Side-chain requirements for a minibinder against a putative Bacteroidota acetyltransferase

This site on a putative acetyltransferase from Bacteroidota poses a problem of mixed chemistry. Aromatic and aliphatic side chains lie among acidic and other polar groups, spread over helices, strands and loops. A binder has to cover the nonpolar surface while compensating any polar group that it takes away from water.

Target sequence: MKVQLDAIYLPVQMKSENIYPVNKTDYPRVIEVWEASVRATHHFLTEADIQFYKPLILDQYLDAVDLYCTKANGMISGFLGLSDGMVQMLFIHPDSRGLSIGKALLQFAVEKGVKKVDVNEQNQQAVGFYEHMGFVVTNRSEIDGSGKPYPILSMELS

Starting binder, 64 residues: MTVVEAIREFAETEGAEEAADFRRRFGLGERPLTDRELILFAMWLIYLDPDAARQVREFVEENV

Predicted structure:
């Protein structure tokens, strides 16, 4: 966004929301937020899938990305994982929905120069969110000859 | 075999097409994926391709 330092701009031009780096001591709460979010929004994951991936995320994946979070009442309310110019994770605790946390985290990612996200086409709420934030689809994976049902949208900030 | 080694074998066998897509998306060449990249690959699939996410779990459970 081209910066204009006039008062009519205040909510956007002043600063990022309170975004904090995630420390390893925060990981137990981060995994709680991840689990609560995916149970509410990723119903295609079975209980077996969730229990398998939780330790992989906790022990390996959180160390593989740059992590940032928001807090409500002293508790992490949402978090963002960044790597390789891409939003790798963006999860909001379901108790904190309606607080524009997703917007604040994504704006922070953009301010750091991150311009890419991939999203399953069937997750239309996420697609709509990223489009609202200025991302556009630049590629759509074909369903291969094996009949995969879930096209992946490659999205980039325009 | 470790979890990461099982993910590597998955990427070279049952998940080879998905791994090729991952390489293209992240601008990776044909060199062996690092352990970190294999973790990123597995997690990239969990959100984007539920069938692949289950296949990774089943493959790892069979080999670890």

All structures and outcomes are computed rather than measured, with each effect taken from a comparison of predicted interfaces. Mutations always refer to the binder. Each variant is made from, and compared with, the best design so far, called the reference.

M43V, in helix 3, scores above the starting design and becomes the reference. Both methionine and valine rest against target I57 and Y61, and binder Y47 gains a contact with target M89. The shorter side chain may preserve the hydrophobic contact while leaving its neighbour room to settle.

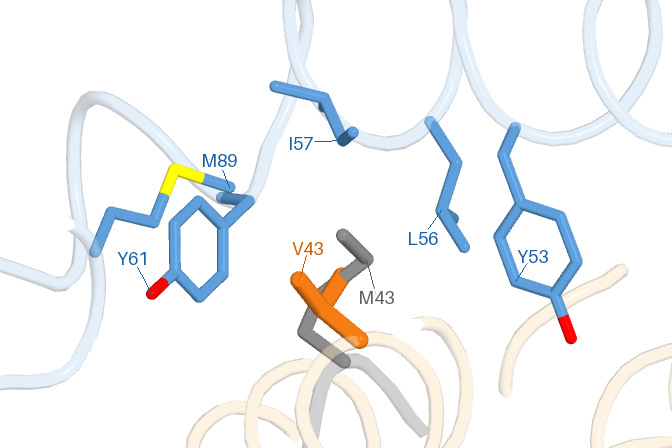
M43V beside target I57, Y61 and M89, with the old side chain gray, the new one orange and target residues blue. Throughout, dashed lines are the polar contacts of just the one model drawn; the text follows the consensus of the predictions, so the two can differ.

L40F with L48I, both in helix 3, is expected to reduce affinity. Leucine 40 meets only target Y61, whereas phenylalanine also reaches target A64, V65, S83 and Q88. Isoleucine 48 retains the packing against target D118, V119 and I152 and the backbone hydrogen bond to target N120. The broader contact does not explain the decline, and neither mutation can be blamed alone.

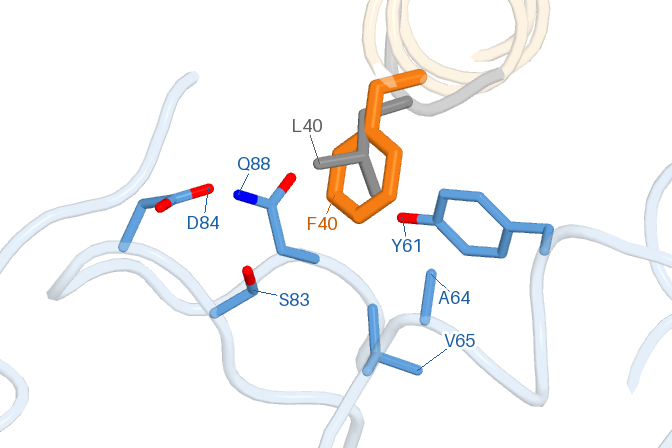
L40F with target Y61, A64, V65, S83 and Q88.

E17W, in helix 2, scores level with the reference and is not kept. It removes a negative charge near target D144, but the indole only grazes target S141 and E142, probably burying too little surface to matter.

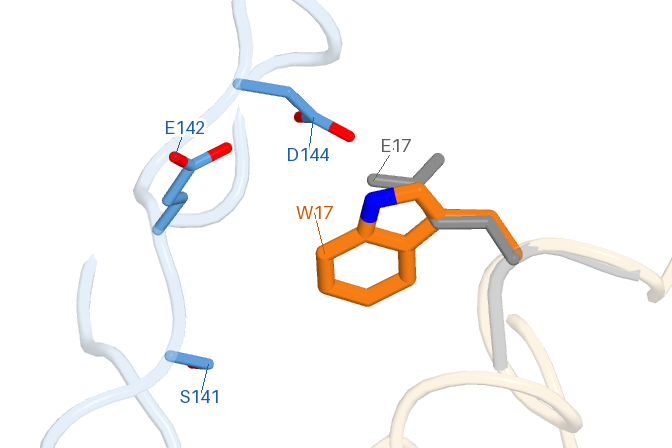
E17W near target S141, E142 and D144.

F26R, also in helix 2, is expected to enhance affinity and is carried forward. Phenylalanine lies against target D84, M86 and Q88. Arginine keeps the contact with M86 and forms a hydrogen bond to Q88, while binder R25 shifts toward target I152 and S154. A long side chain with a polar tip plausibly suits this partly polar patch better than a phenyl ring does.

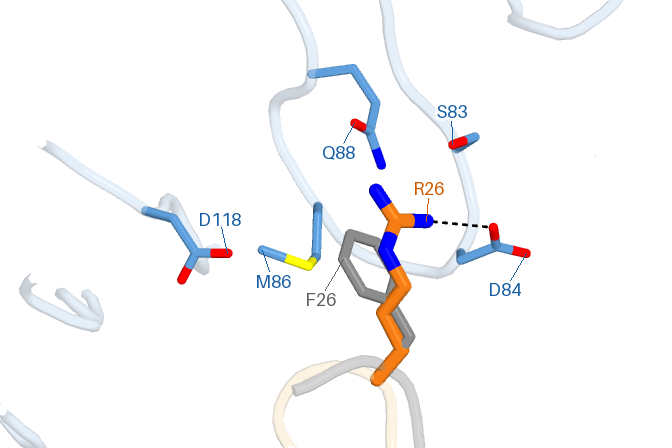
F26R with target D84, M86, Q88 and D118.

With D51W, in helix 4, predicted affinity is essentially unchanged, and the reference stands. An aspartate close to the like charge of target D144 gives way to a ring against target Y150. Both changes look favorable, so the contacts leave the lack of benefit unexplained.

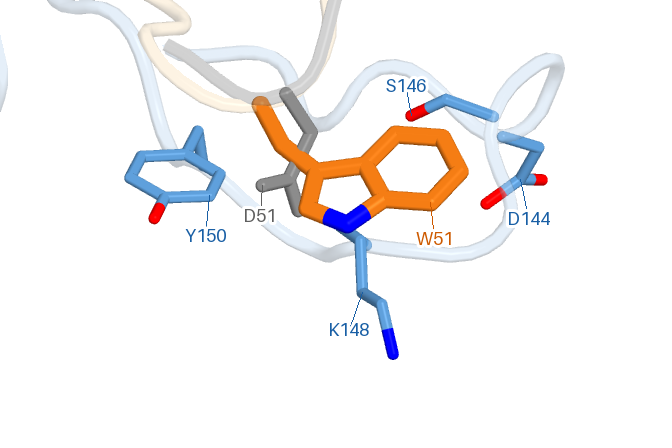
D51W near target D144, K148 and Y150.

E17D scores about the same as the reference and is set aside. Neither acid holds a lasting contact with the target from this helix 2 position, so shortening the side chain presumably has little to disturb.

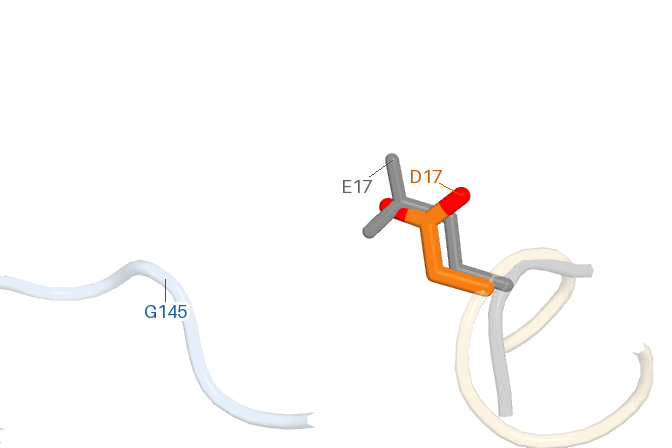
E17D shown with target G145.

The combination of R25S in helix 2 and L40Q in helix 3 scores below the reference. Arginine 25 forms a salt bridge with target D118 and hydrogen bonds to target S141, S154 and the I152 backbone, whereas serine offers only a hydrogen bond to D118. Glutamine 40 stays against target Y61 and adds hydrogen bonds to target S83 and the A64 backbone. Loss of the arginine's charge and reach is a plausible cause, although the two effects are not separated.

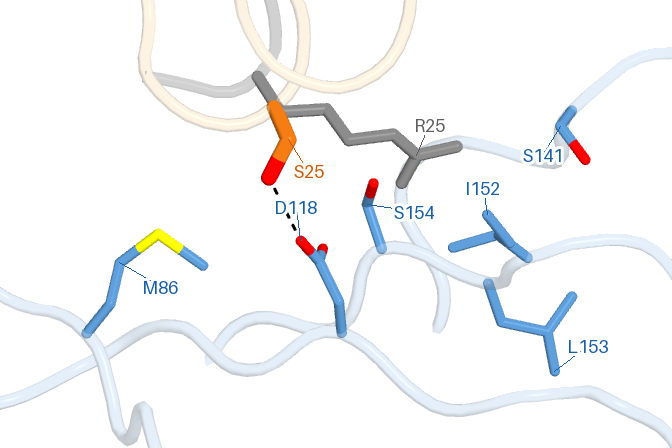
R25S with target D118, S141, I152 and S154.

R54M, in helix 4, has no appreciable predicted effect and is not adopted. Arginine makes a salt bridge with target D49 and a hydrogen bond to the backbone of target F44, while methionine merely brushes that aspartate. The loss may be tolerated because binder R57 also pairs with target D49.

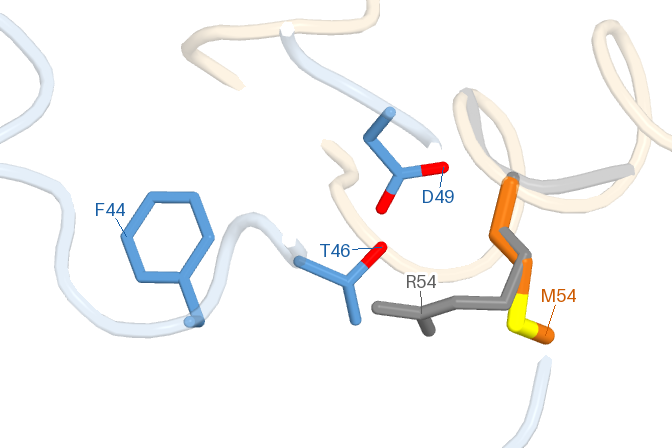
R54M near target F44, T46 and D49.

L48W, at the end of helix 3, is expected to reduce affinity. Tryptophan keeps the contacts with target D118, V119 and I152 and the backbone hydrogen bond to target N120, but no longer packs against that asparagine. The large ring finds no new partner, which suggests that leucine fits this strand surface better.

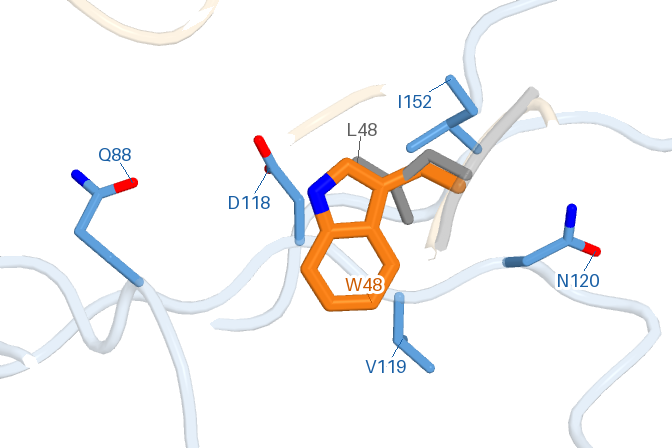
L48W with target D118, V119, N120 and I152.

V43S, in helix 3, scores below the reference. Serine still touches target Y61 but loses target I57, and binder Y47 loses its contact with target M89. Since valine outranks both methionine and serine, the position appears to favor a side chain that is both compact and nonpolar.

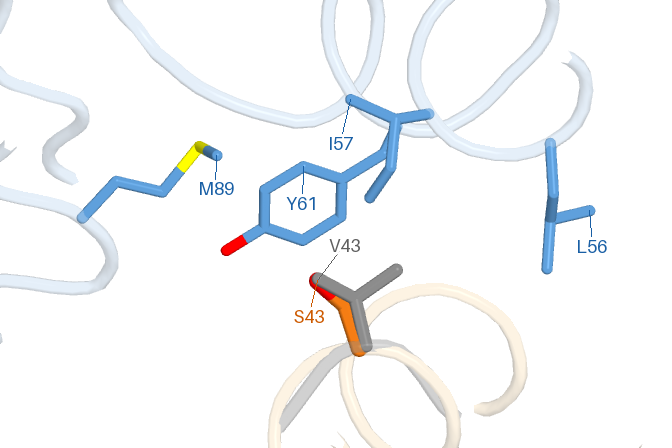
V43S beside target I57, Y61 and M89.

W44S with Y47T, both in helix 3, scores above the reference and replaces it. Tryptophan 44 hydrogen bonds to target D118 and lies against target I143 and I152, whereas serine has no persistent partner. Tyrosine 47 hydrogen bonds to target W34 and contacts target M89 and F91, whereas threonine sits against target H42 and F91. Elsewhere, new packing joins binder V43 to target L56, binder E17 to target I143 and binder R25 to target D118, although R25 gives up some hydrogen bonding. Removing bulk may let the helices seat better, but the credit belongs to the pair.

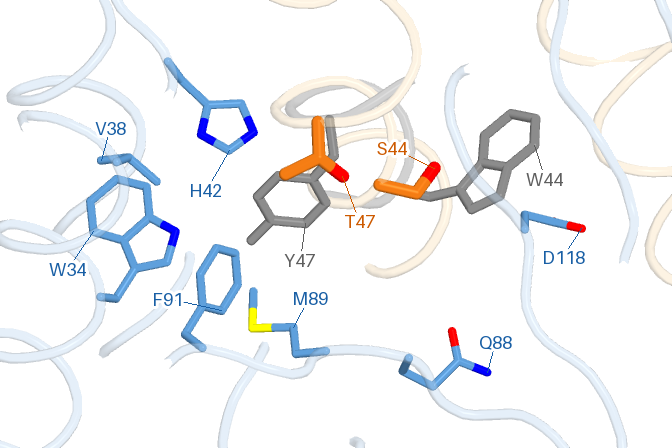
Y47T and W44S with target W34, H42, M89, F91 and D118.

R36L, in helix 3, scores on a par with this new reference and is not retained. Arginine forms a salt bridge with target D84 and hydrogen bonds to target S83 and the A64 backbone, while leucine hardly reaches A64. These polar bonds may do little more than repay the cost of displacing water.

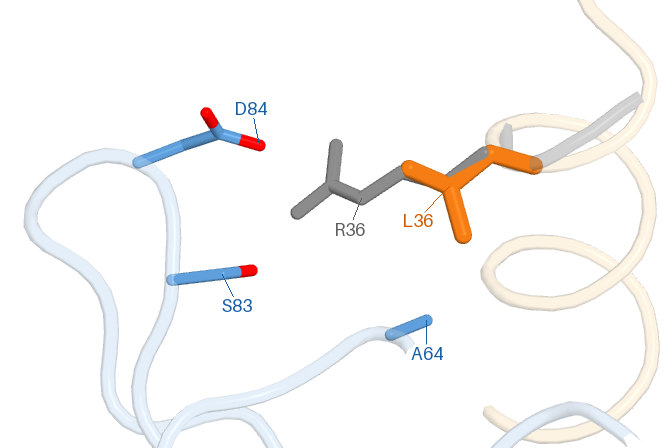
R36L near target A64, S83 and D84.

T47S leaves expected affinity about where it is, so threonine stays. Packing against target H42 and F91 is exchanged for a hydrogen bond to H42. The two interactions may be of similar value, making either small hydroxyl residue acceptable at this helix 3 position.

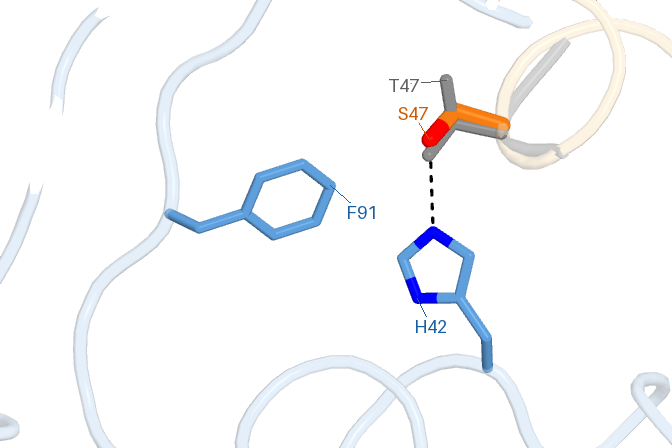
T47S beside target H42 and F91.

I39V with A42S, both in helix 3, roughly ties with the reference and is not carried forward. Valine retains isoleucine's contacts with target L56, Q60 and Y61. Alanine 42 only skims target Y53, and serine skims target L56 as well, while binder I7 loses its contact with L56. The packing seems largely to survive these conservative changes.

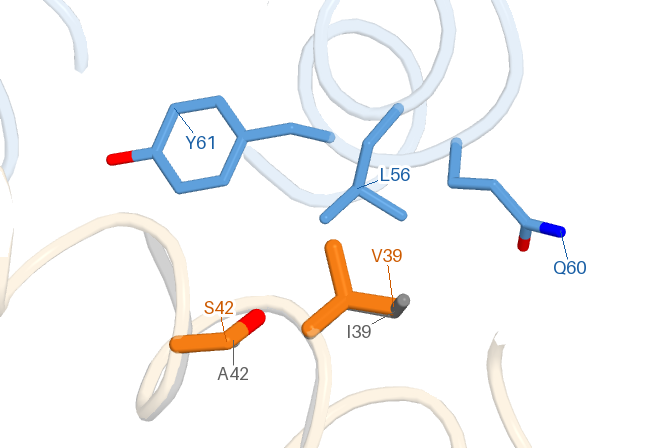
I39V and A42S with target L56, Q60 and Y61.

V60A, in helix 4, is predicted to be neutral, and valine remains. Either side chain meets target F52. Binder V3 gains a contact with that ring as binder I39 loses one with target L56, and these adjustments may offset each other.

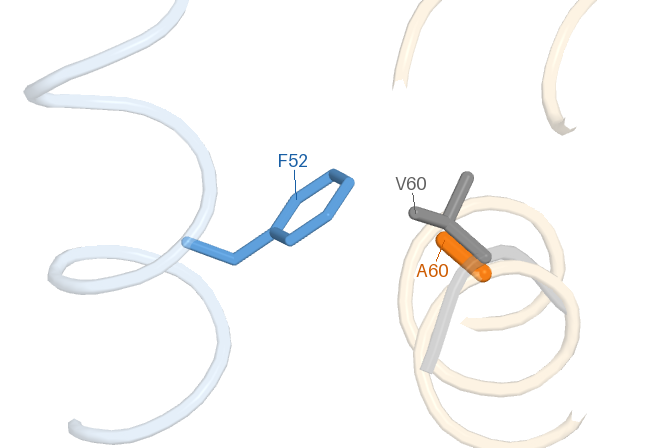
V60A beside target F52.

D21E in helix 2, together with R57D in helix 4, scores far below the reference. Aspartate 21 hydrogen bonds to target S141 and touches target I143, whereas glutamate simply rests against S141. Arginine 57 lies along target A48, D49 and F52 and forms a salt bridge with that aspartate. Its replacement keeps only the F52 packing and puts a negative charge beside target D49. Turning attraction into repulsion is the likeliest cause, though D21E may contribute.

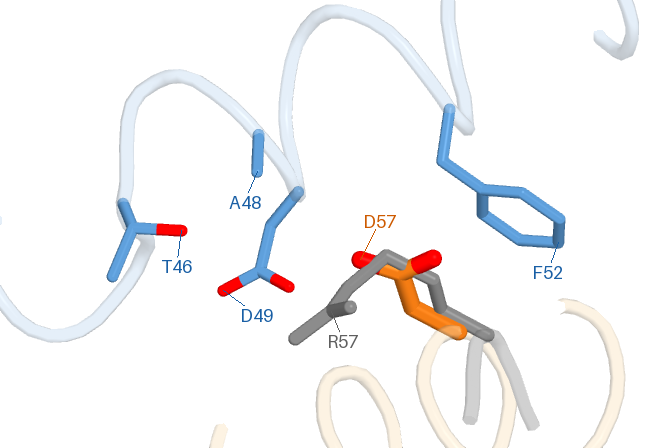
R57D with target A48, D49 and F52.

E17A, in helix 2, scores much like the reference and is not kept. Glutamate lies against target I143, which alanine scarcely reaches. As tryptophan and aspartate are also neutral here, the position appears peripheral.

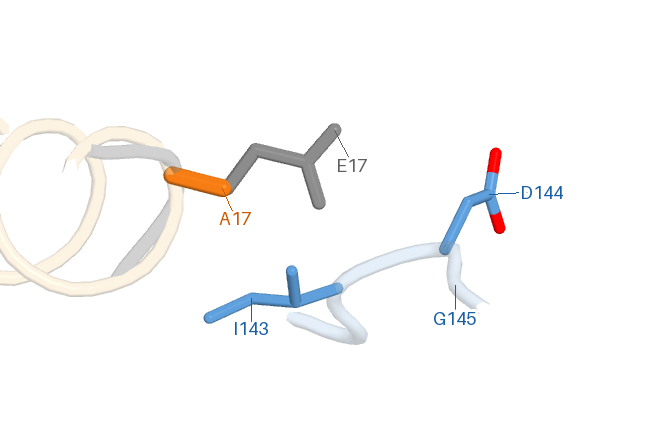
E17A near target I143, D144 and G145.

The best design overall carries M43V, F26R, W44S and Y47T. It scores far above the starting design, and its interface is predicted with confidence.

Final sequence: MTVVEAIREFAETEGAEEAADFRRRRGLGERPLTDRELILFAVSLITLDPDAARQVREFVEENV

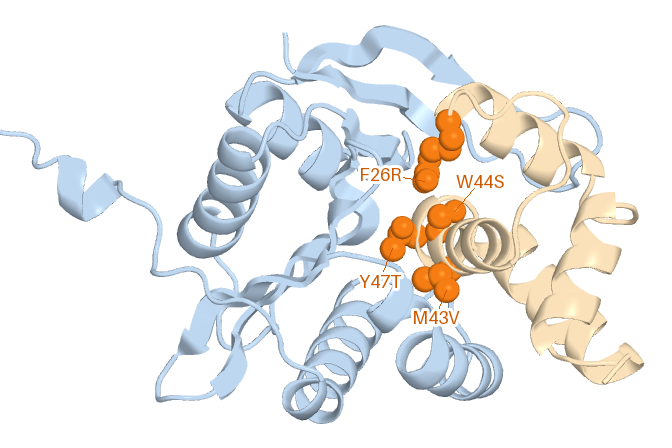
The final complex, with the target pale blue, the binder pale orange and side chains that differ from the start shown as orange spheres.

The predictions favor a binder whose helix 3 presents nonpolar side chains of moderate size. Binder I39, L40 and V43 cover the patch formed by target L56, I57 and Y61, binder I46 meets target W34, L45 and Y53, and binder L48 lies against target V119 and I152. Single mutations support valine at 43 and leucine at 48. Small hydroxyl residues at 44 and 47, taken together, are preferred to the aromatic pair.

Around this core, the predictions favor arginine facing acidic and polar groups: binder R26 at target Q88 and D118, binder R25 at target D118, and binder R57 at target D49. Only the first is supported by an isolated mutation. Binder positions 17, 36, 51, 54 and 60 tolerate the substitutions tried, even where a salt bridge is lost. The changes to avoid are serine at 43, tryptophan at 48 and, on the evidence of paired mutations, an acid at 57, a short side chain at 25, and phenylalanine or glutamine at 40.